The target is an ABM domain-containing protein from Cupriavidus, possibly just one domain of it. Its binding site spans helices, a loop and a strand, and mixes hydrophobic and charged side chains.

Target sequence: MIKEIAQITIKPGMDKQFEHGVSQATPLFLRSHGCHGVQLFRSIEQPDQYTLVVDWETVDDHMVLFRESPEFQQWRGLVAETFAAPPHVHHESKVL

The starting design, a 91-residue helical minibinder: MELSEEEIRERFRELIERYRDSPEGPILEEARRIVEEILASRASPEEFRRRLLAAMIFYDSALFNPPKSAEELERVGSAAFRFLRRRIAAR

This is the structural model for those sequences.
């Protein structure tokens, strides 16, 4: 089990559109192979910045299988307009 | 599901072909060139996999939020190039 960590900066005035888009995308993630959870966090210090955390069984479930799925295209369609810059994405494993 | 190294190489090669004739600016060309360098490298299998995943993440992030103007393309290209180079060099 690993975590996808996506750090996302949102255009001014598009916070509600982005949050709604993530809410609509949650079932797309959850029905994807190897996905076990989706959480969205908003930075307190810099409120235009969010962190999306997705639980995957493996990195390949995210970077290969999800990336090539129709669910990925739908996810992109729901949120990409709101992004001020390309997301910073990486993967982490839990140690404690 | 975890894919074999050969399957990962094949899928990343398909990614490179997908962008080979892209009309996007220097950001996609530089990222494509870096991936081709990784594919030609003598890295260990583990290092090769890590470097390819970092490059693919960057490609997908840039495609996820493509620039809409020449100025935006140049700014994104500069930031993306520095980001990808740091990820590849740091391994």
């Amino acid at each position: 089990m690993i975590k996808e960590i996506a750090q996302i900066t949102i255009k001014p005035g598009m916070d509600k559109q982005f949050e709604h888009g993530v809410s609509q995308a949650t079932p797309l993630f959850l029905r994807s192979h190897g996905c076990h959870g989706v959480q969205l966090f908003r930075s307190i210090e810099q409120p235009d910045q969010y962190t999306l955390v997705v639980d995957w069984e493996t990195v390949d479930d995210h970077m290969v299988l999800f990336r090539e799925s129709p669910e990925f295209q739908q996810w992109r369609g729901l949120v990409a307009e709101t992004f001020a810059a390309p997301p910073h994405v990486h993967h982490e494993s839990k140690v404690l | 599901m975890e894919l074999s190294e050969e399957e990962i190489r094949e899928r990343f090669r398909e990614l490179i072909e997908r962008y080979r004739d892209s009309p996007e600016g220097p950001i996609l060309e530089e990222a494509r060139r870096i991936v081709e360098e990784i594919l030609a490298s003598r890295a260990s299998p583990e290092e090769f996999r890590r470097r390819l995943l970092a490059a693919m993440i960057f490609y997908d992030s840039a495609l996820f939020n493509p620039p809409k103007s020449a100025e935006e393309l140049e700014r994104v290209g500069s930031a993306a190039f520095r980001f990808l180079r740091r990820r590849i060099a740091a391994r």

Nothing here is measured: all structures and effects on binding are computed, and are best read as plausible estimates. Each round alters the baseline, meaning the best design so far.

Round 1 changes the binder's L to I at position 3, F to Q at 48, R to K at 49 and N to K at 65. Predicted binding is weaker, and the baseline stays. The variant cannot be placed reliably on the target. Loop residue N65 originally hydrogen-bonds to the backbone of target F83 and A85, which lysine may not reproduce, but any of the four changes could be responsible.

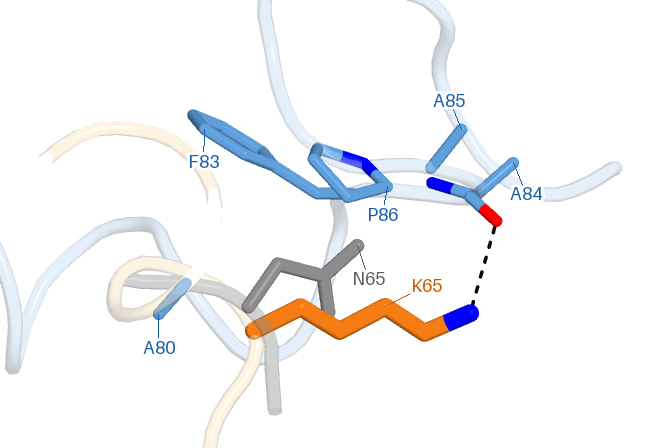
N to K at position 65, with the old side chain gray, the new one orange, and target residues including F83, A85 and P86 blue. These views use one predicted model apiece and draw its polar contacts as dashes; the text goes by what most predictions agree on, which may be fewer bonds.

Round 2 changes L to F at position 63 and S to F at 78. This better predicted binder becomes the baseline. Position 63 keeps its backbone hydrogen bond to target R76, while F78 on helix 4 gains a contact with target R67. The binder shifts, releasing its M1 from the target and bringing its E74 into salt bridges with target R67 and R76. Neither change can be credited alone.

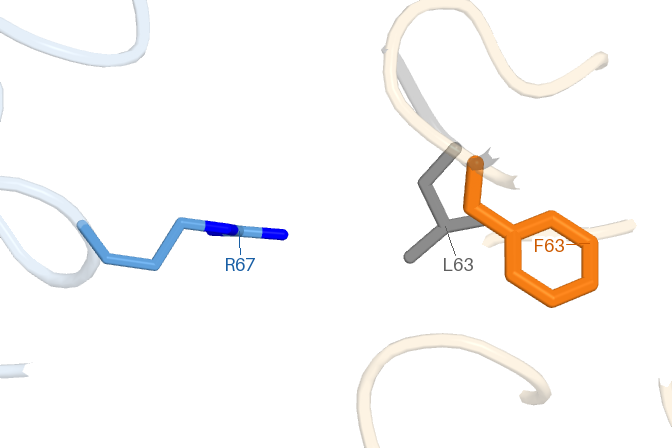
L to F at position 63, shown with target R67.

Round 3 changes F to A at position 12. Predicted binding is much weaker, so F12 stays. This helix 1 residue has no lasting target contact, yet the variant has no dependable bound arrangement. The contacts do not explain this; the ring may support the binder's own fold.

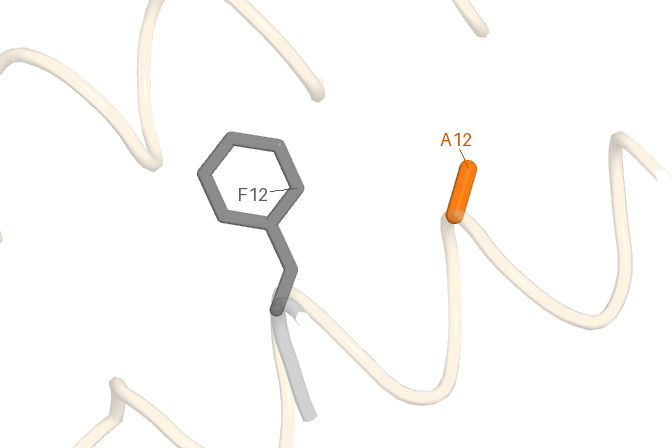
F to A at position 12, overlaid on the baseline pose, with no target residue close enough to draw.

Round 4 changes E to D at position 74. Predicted binding is much stronger, and the change carries forward. D74 keeps the salt bridges to target R67 and R76 and adds a hydrogen bond to target Q73, while binder F78 now also reaches target E68. The shorter side chain probably places the same charge more favorably.

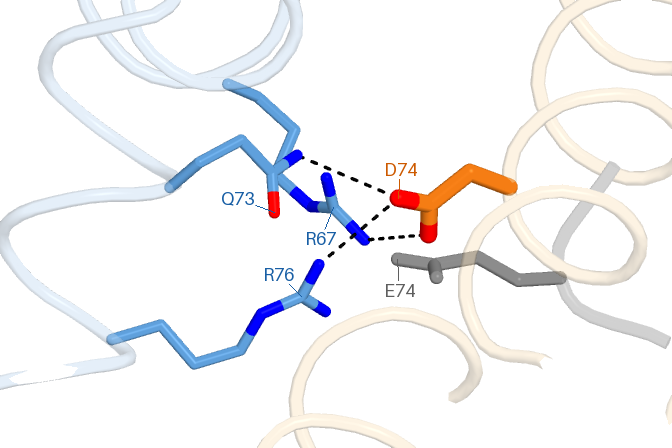
E to D at position 74, with target R67, Q73 and R76.

Round 5 changes I to V at position 34, M to K at 56, P to K at 66 and K to E at 68. Together they are predicted to strengthen binding, and all enter the baseline. K56 rests against target M63 as methionine does and adds a hydrogen bond to its backbone, despite the nearby positive charge of target R67. Position 66 trades contact with target R76 for a graze of P86, while positions 34 and 68 stay off the interface. K56 is a plausible contributor, though this round does not isolate it.

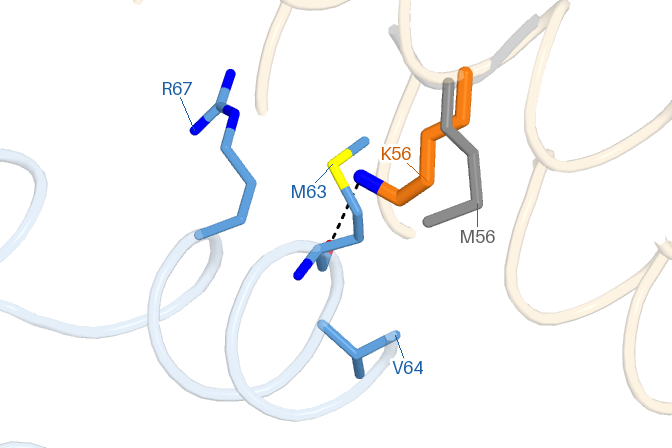
M to K at position 56, with target M63, V64 and R67.

Round 6 changes I to M at position 57, F to W at 64, N to Y at 65 and R to N at 85. The result is a much poorer predicted binder and is dropped. Binder F64 sits in a pocket of target F72, W75, R76, V79, A80, F83 and P87; tryptophan loses V79. Position 65 moves from target F83 to A85 and P86, M57 adds target H90, and N85 loses a salt bridge to target D60. The larger rings may fit poorly, but the causes cannot be separated.

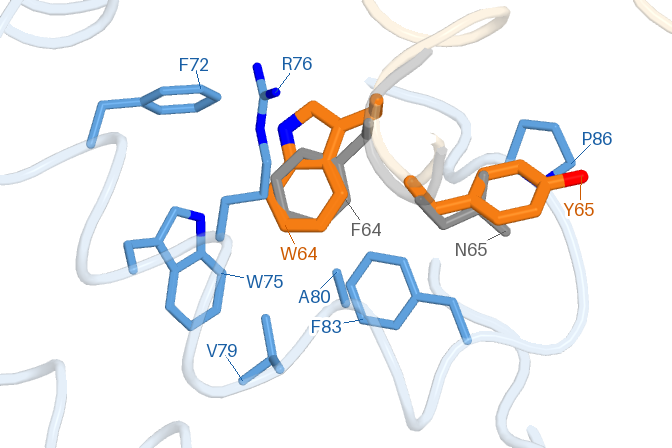
F to W at position 64 and N to Y at 65, with target residues including W75, V79, F83 and P86.

Round 7 changes A to R at position 54. This is predicted to weaken binding greatly, so alanine stays. Neither residue steadily touches the target, and binder S61 even regains a hydrogen bond to the backbone of target P87. The contacts leave this result unexplained.

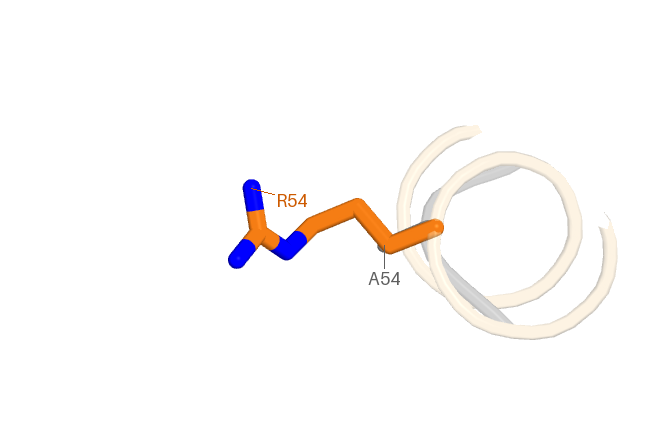
A to R at position 54, with no target residue near enough to show.

Round 8 changes F to D at position 64. Predicted binding is far weaker, and the baseline holds. No convincing complex emerges. The likely cause is that a small, charged side chain cannot fill the largely hydrophobic pocket and is costly to bury away from water.

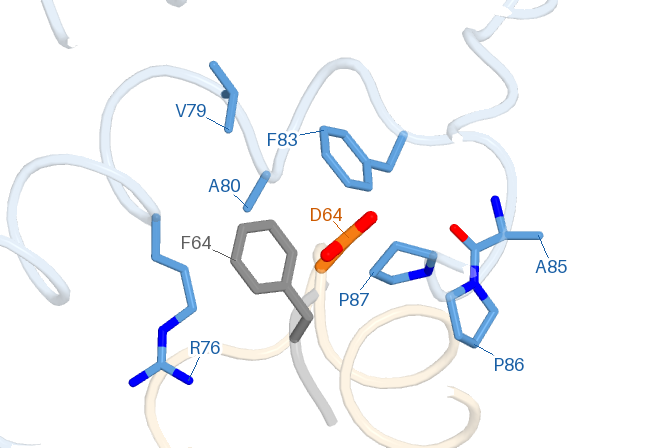
F to D at position 64, overlaid on the baseline pose, with target residues including R76, V79, F83 and P87.

Round 9 changes D to Y at position 60. The variant is a far poorer predicted binder and is set aside. Binder D60 lies against target R67 and forms a salt bridge with it; with tyrosine, the binder's placement becomes uncertain. Lost charge pairing, added bulk or both could be responsible.

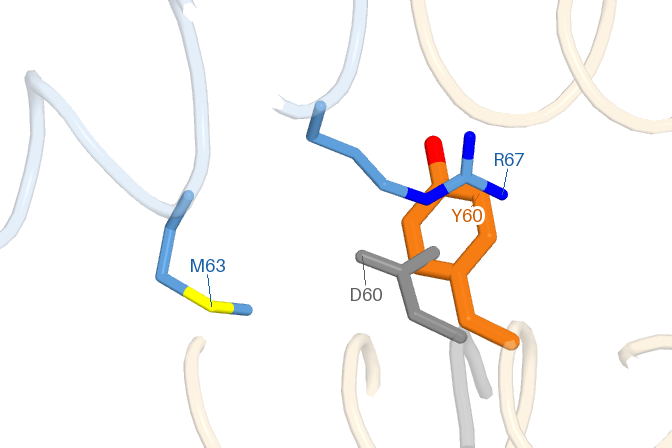
D to Y at position 60, overlaid on the baseline pose, with target M63 and R67.

Round 10 changes K to D at position 56 and F to M at 64. The pair weakens predicted binding and is not kept. D56 forms a salt bridge to target R67, but binder D74 loses its own, so one pairing replaces another. M64 misses target V79 and A80, suggesting that a flexible chain fills the pocket less fully than a ring.

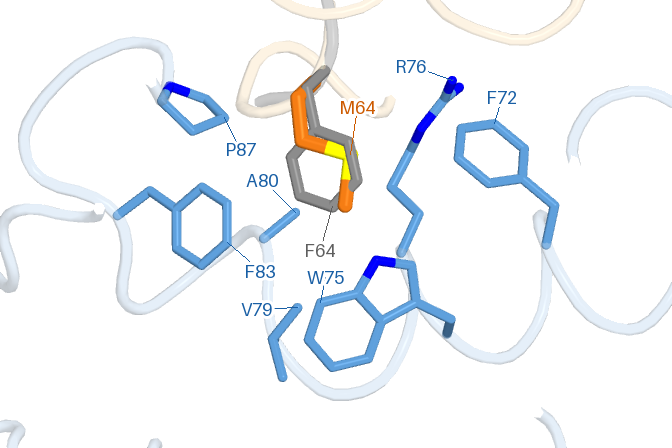
F to M at position 64, with target residues including F72, W75, V79 and A80.

Round 11 changes I to F at position 57. Predicted binding is much weaker, so isoleucine remains. I57 nestles against target M63, V89 and H91, whereas the variant finds no well-defined placement. This spot between the target's helix and strand may be too tight for a rigid ring.

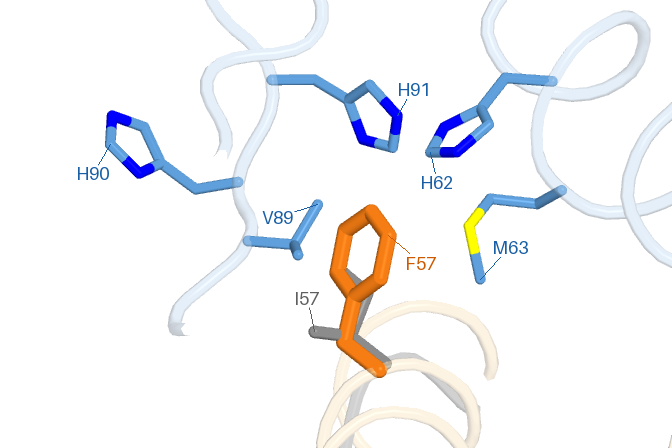
I to F at position 57, with target residues including M63, V89 and H91.

Round 12 changes D to T at position 74 and F to D at 78. This much poorer predicted binder is discarded. T74 touches target R67 but loses both salt bridges and the hydrogen bond to target Q73. D78 puts a negative charge beside target E68. Lost attraction and new repulsion probably combine.

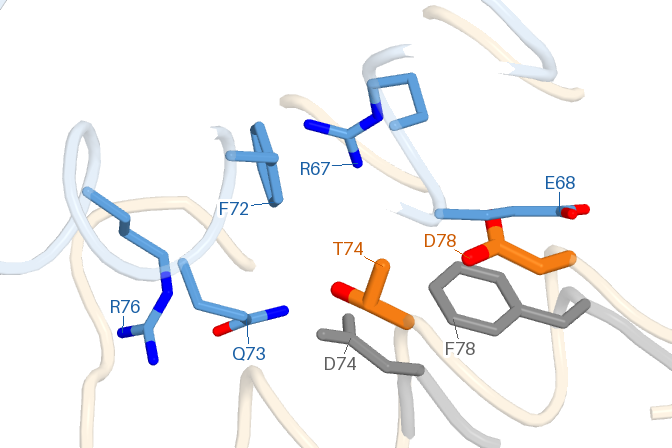
D to T at position 74 and F to D at 78, with target residues including R67, E68, Q73 and R76.

Round 13 changes V to R at position 34, R to S at 42, A to S at 62 and N to L at 65. Predicted binding is far weaker, and none is kept. In the baseline, N65 touches target F83, A62 grazes target P86, and the other two make no regular contact. The variant yields no trustworthy complex, leaving the cause unresolved.

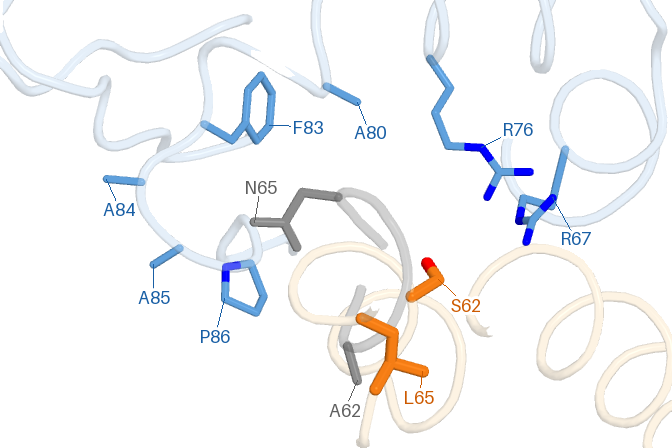
N to L at position 65 and A to S at 62, overlaid on the baseline pose, with target residues including F83, A85 and P86.

Round 14 changes D to I at position 74. It is predicted to weaken binding, so aspartate stays. Isoleucine meets target F72 but gives up the polar bonds to target R67, Q73 and R76. The new hydrophobic contact apparently does not repay that loss.

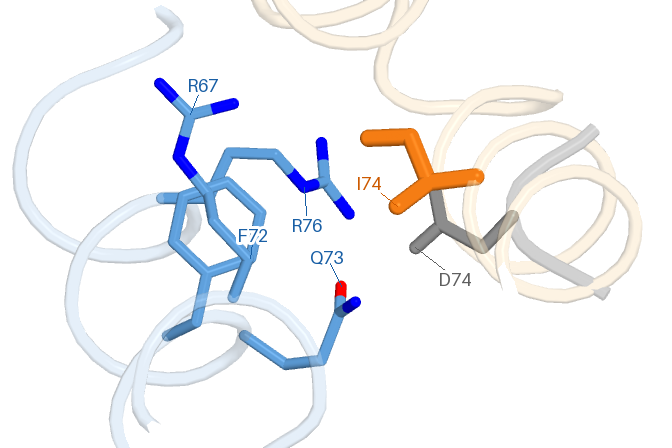
D to I at position 74, with target R67, F72, Q73 and R76.

Round 15 changes F to W at position 63 and R to E at 85. The variant is a poorer predicted binder, and the baseline stands. Either ring at 63 only brushes target R76. E85 loses the salt bridge to target D60 and merely skims target V64, making the charge reversal the likelier cause, though it is not tested alone.

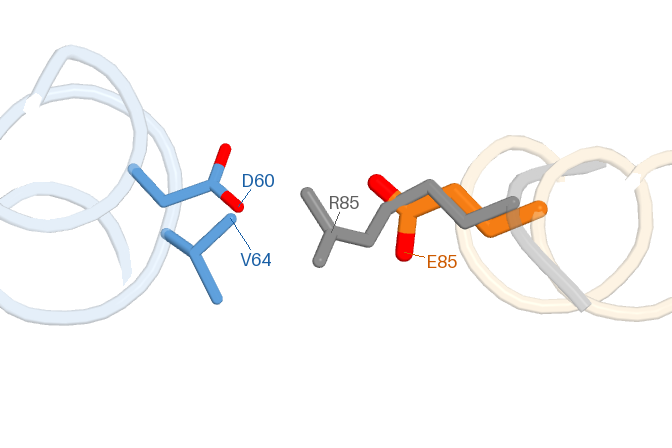
R to E at position 85, with target D60 and V64.

Round 16 changes L to I at position 53, F to D at 64, N to F at 65 and R to A at 82. Predicted binding is much weaker, and the set is dropped. D64 pairs with target R67 and R76 but gives up the pocket's hydrophobic contacts. I53 loses target M63, A82 loses a salt bridge to target E68, and position 65 still touches target F83. Given round 8, the emptied pocket is a likely contributor.

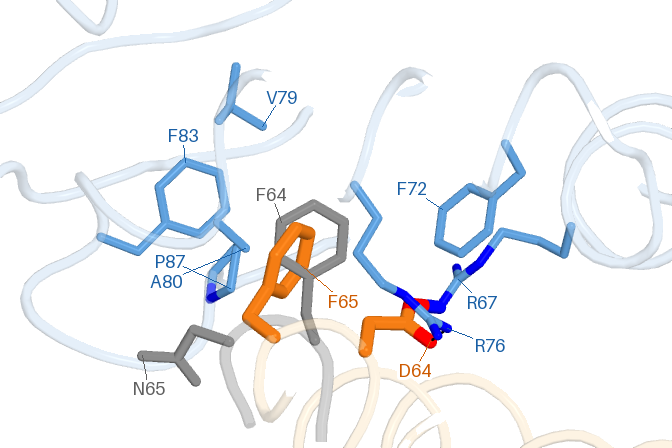
F to D at position 64 and N to F at 65, with target residues including R67, R76 and F83.

Round 17 changes F to N at position 78. Predicted binding is about the same, and the baseline keeps F78. Asparagine retains contact with target E68 but loses R67, while binder A70, F81 and R82 pick up contacts that may compensate. An aromatic ring seems optional here.

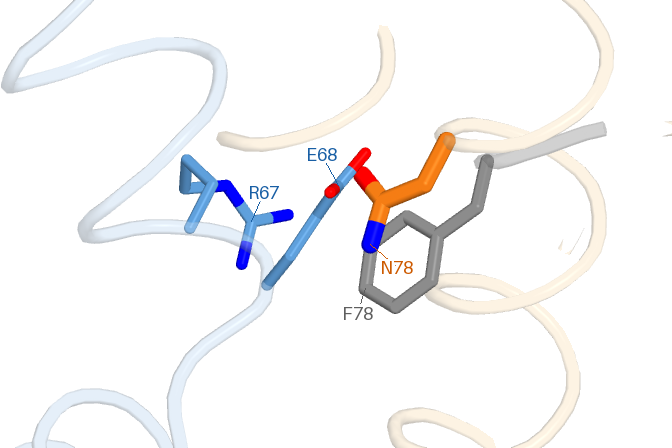
F to N at position 78, with target R67 and E68.

Round 18 changes K to I at position 56. Predicted binding is far weaker, so lysine stays. Isoleucine still touches target M63, but its side chain cannot hydrogen-bond to that backbone, and binder R85 loses its salt bridge to target D60. The hydrogen bond also disappears in round 17 without evident cost, so it is probably only part of the explanation.

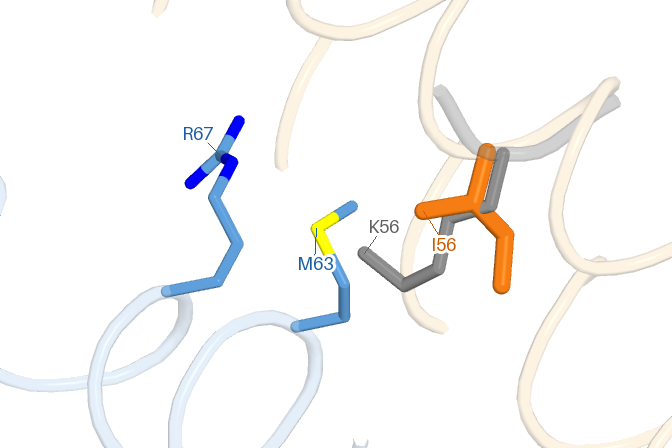
K to I at position 56, with target M63 and R67.

The best design is the baseline from round 5, a much better predicted binder than the start, with a confidently modelled interface. It carries V34, K56, F63, K66, E68, D74 and F78.

Final sequence: MELSEEEIRERFRELIERYRDSPEGPILEEARRVVEEILASRASPEEFRRRLLAAKIFYDSAFFNKPESAEELDRVGFAAFRFLRRRIAAR

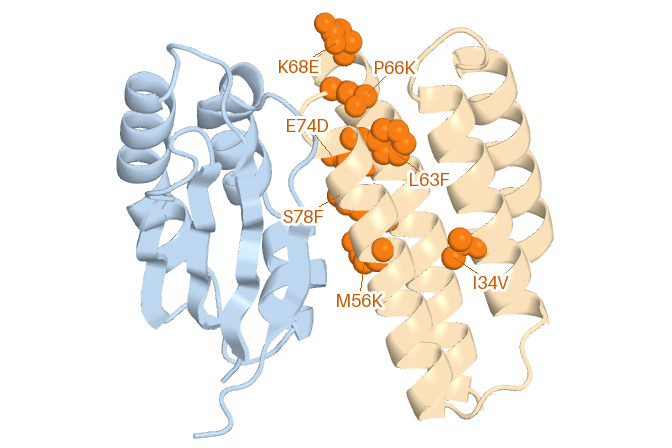
The whole final complex, with the target pale blue, the binder pale orange, and side chains that differ from the start as orange spheres.

The predictions favor an interface carried by the binder's helices 3 and 4. On helix 3, F64 fills the target's hydrophobic pocket, while aliphatic L53 and I57 together cover target V59, M63, V89 and H91. Lysine is preferred to isoleucine at 56, and binder D60 pairs with target R67. On helix 4, the clearest predicted gain comes from a short acid at 74, among target R67, Q73 and R76. Binder R82 and R85 complement target E68 and D60, though neither is tested alone, and position 78 accepts phenylalanine or asparagine.

The predictions argue against an acid at 64, aromatic bulk at 57 or 60, removing the charge at 74 and, more tentatively, acids at 78 or 85. They also favor keeping binder F12 and A54, even though neither steadily touches the target.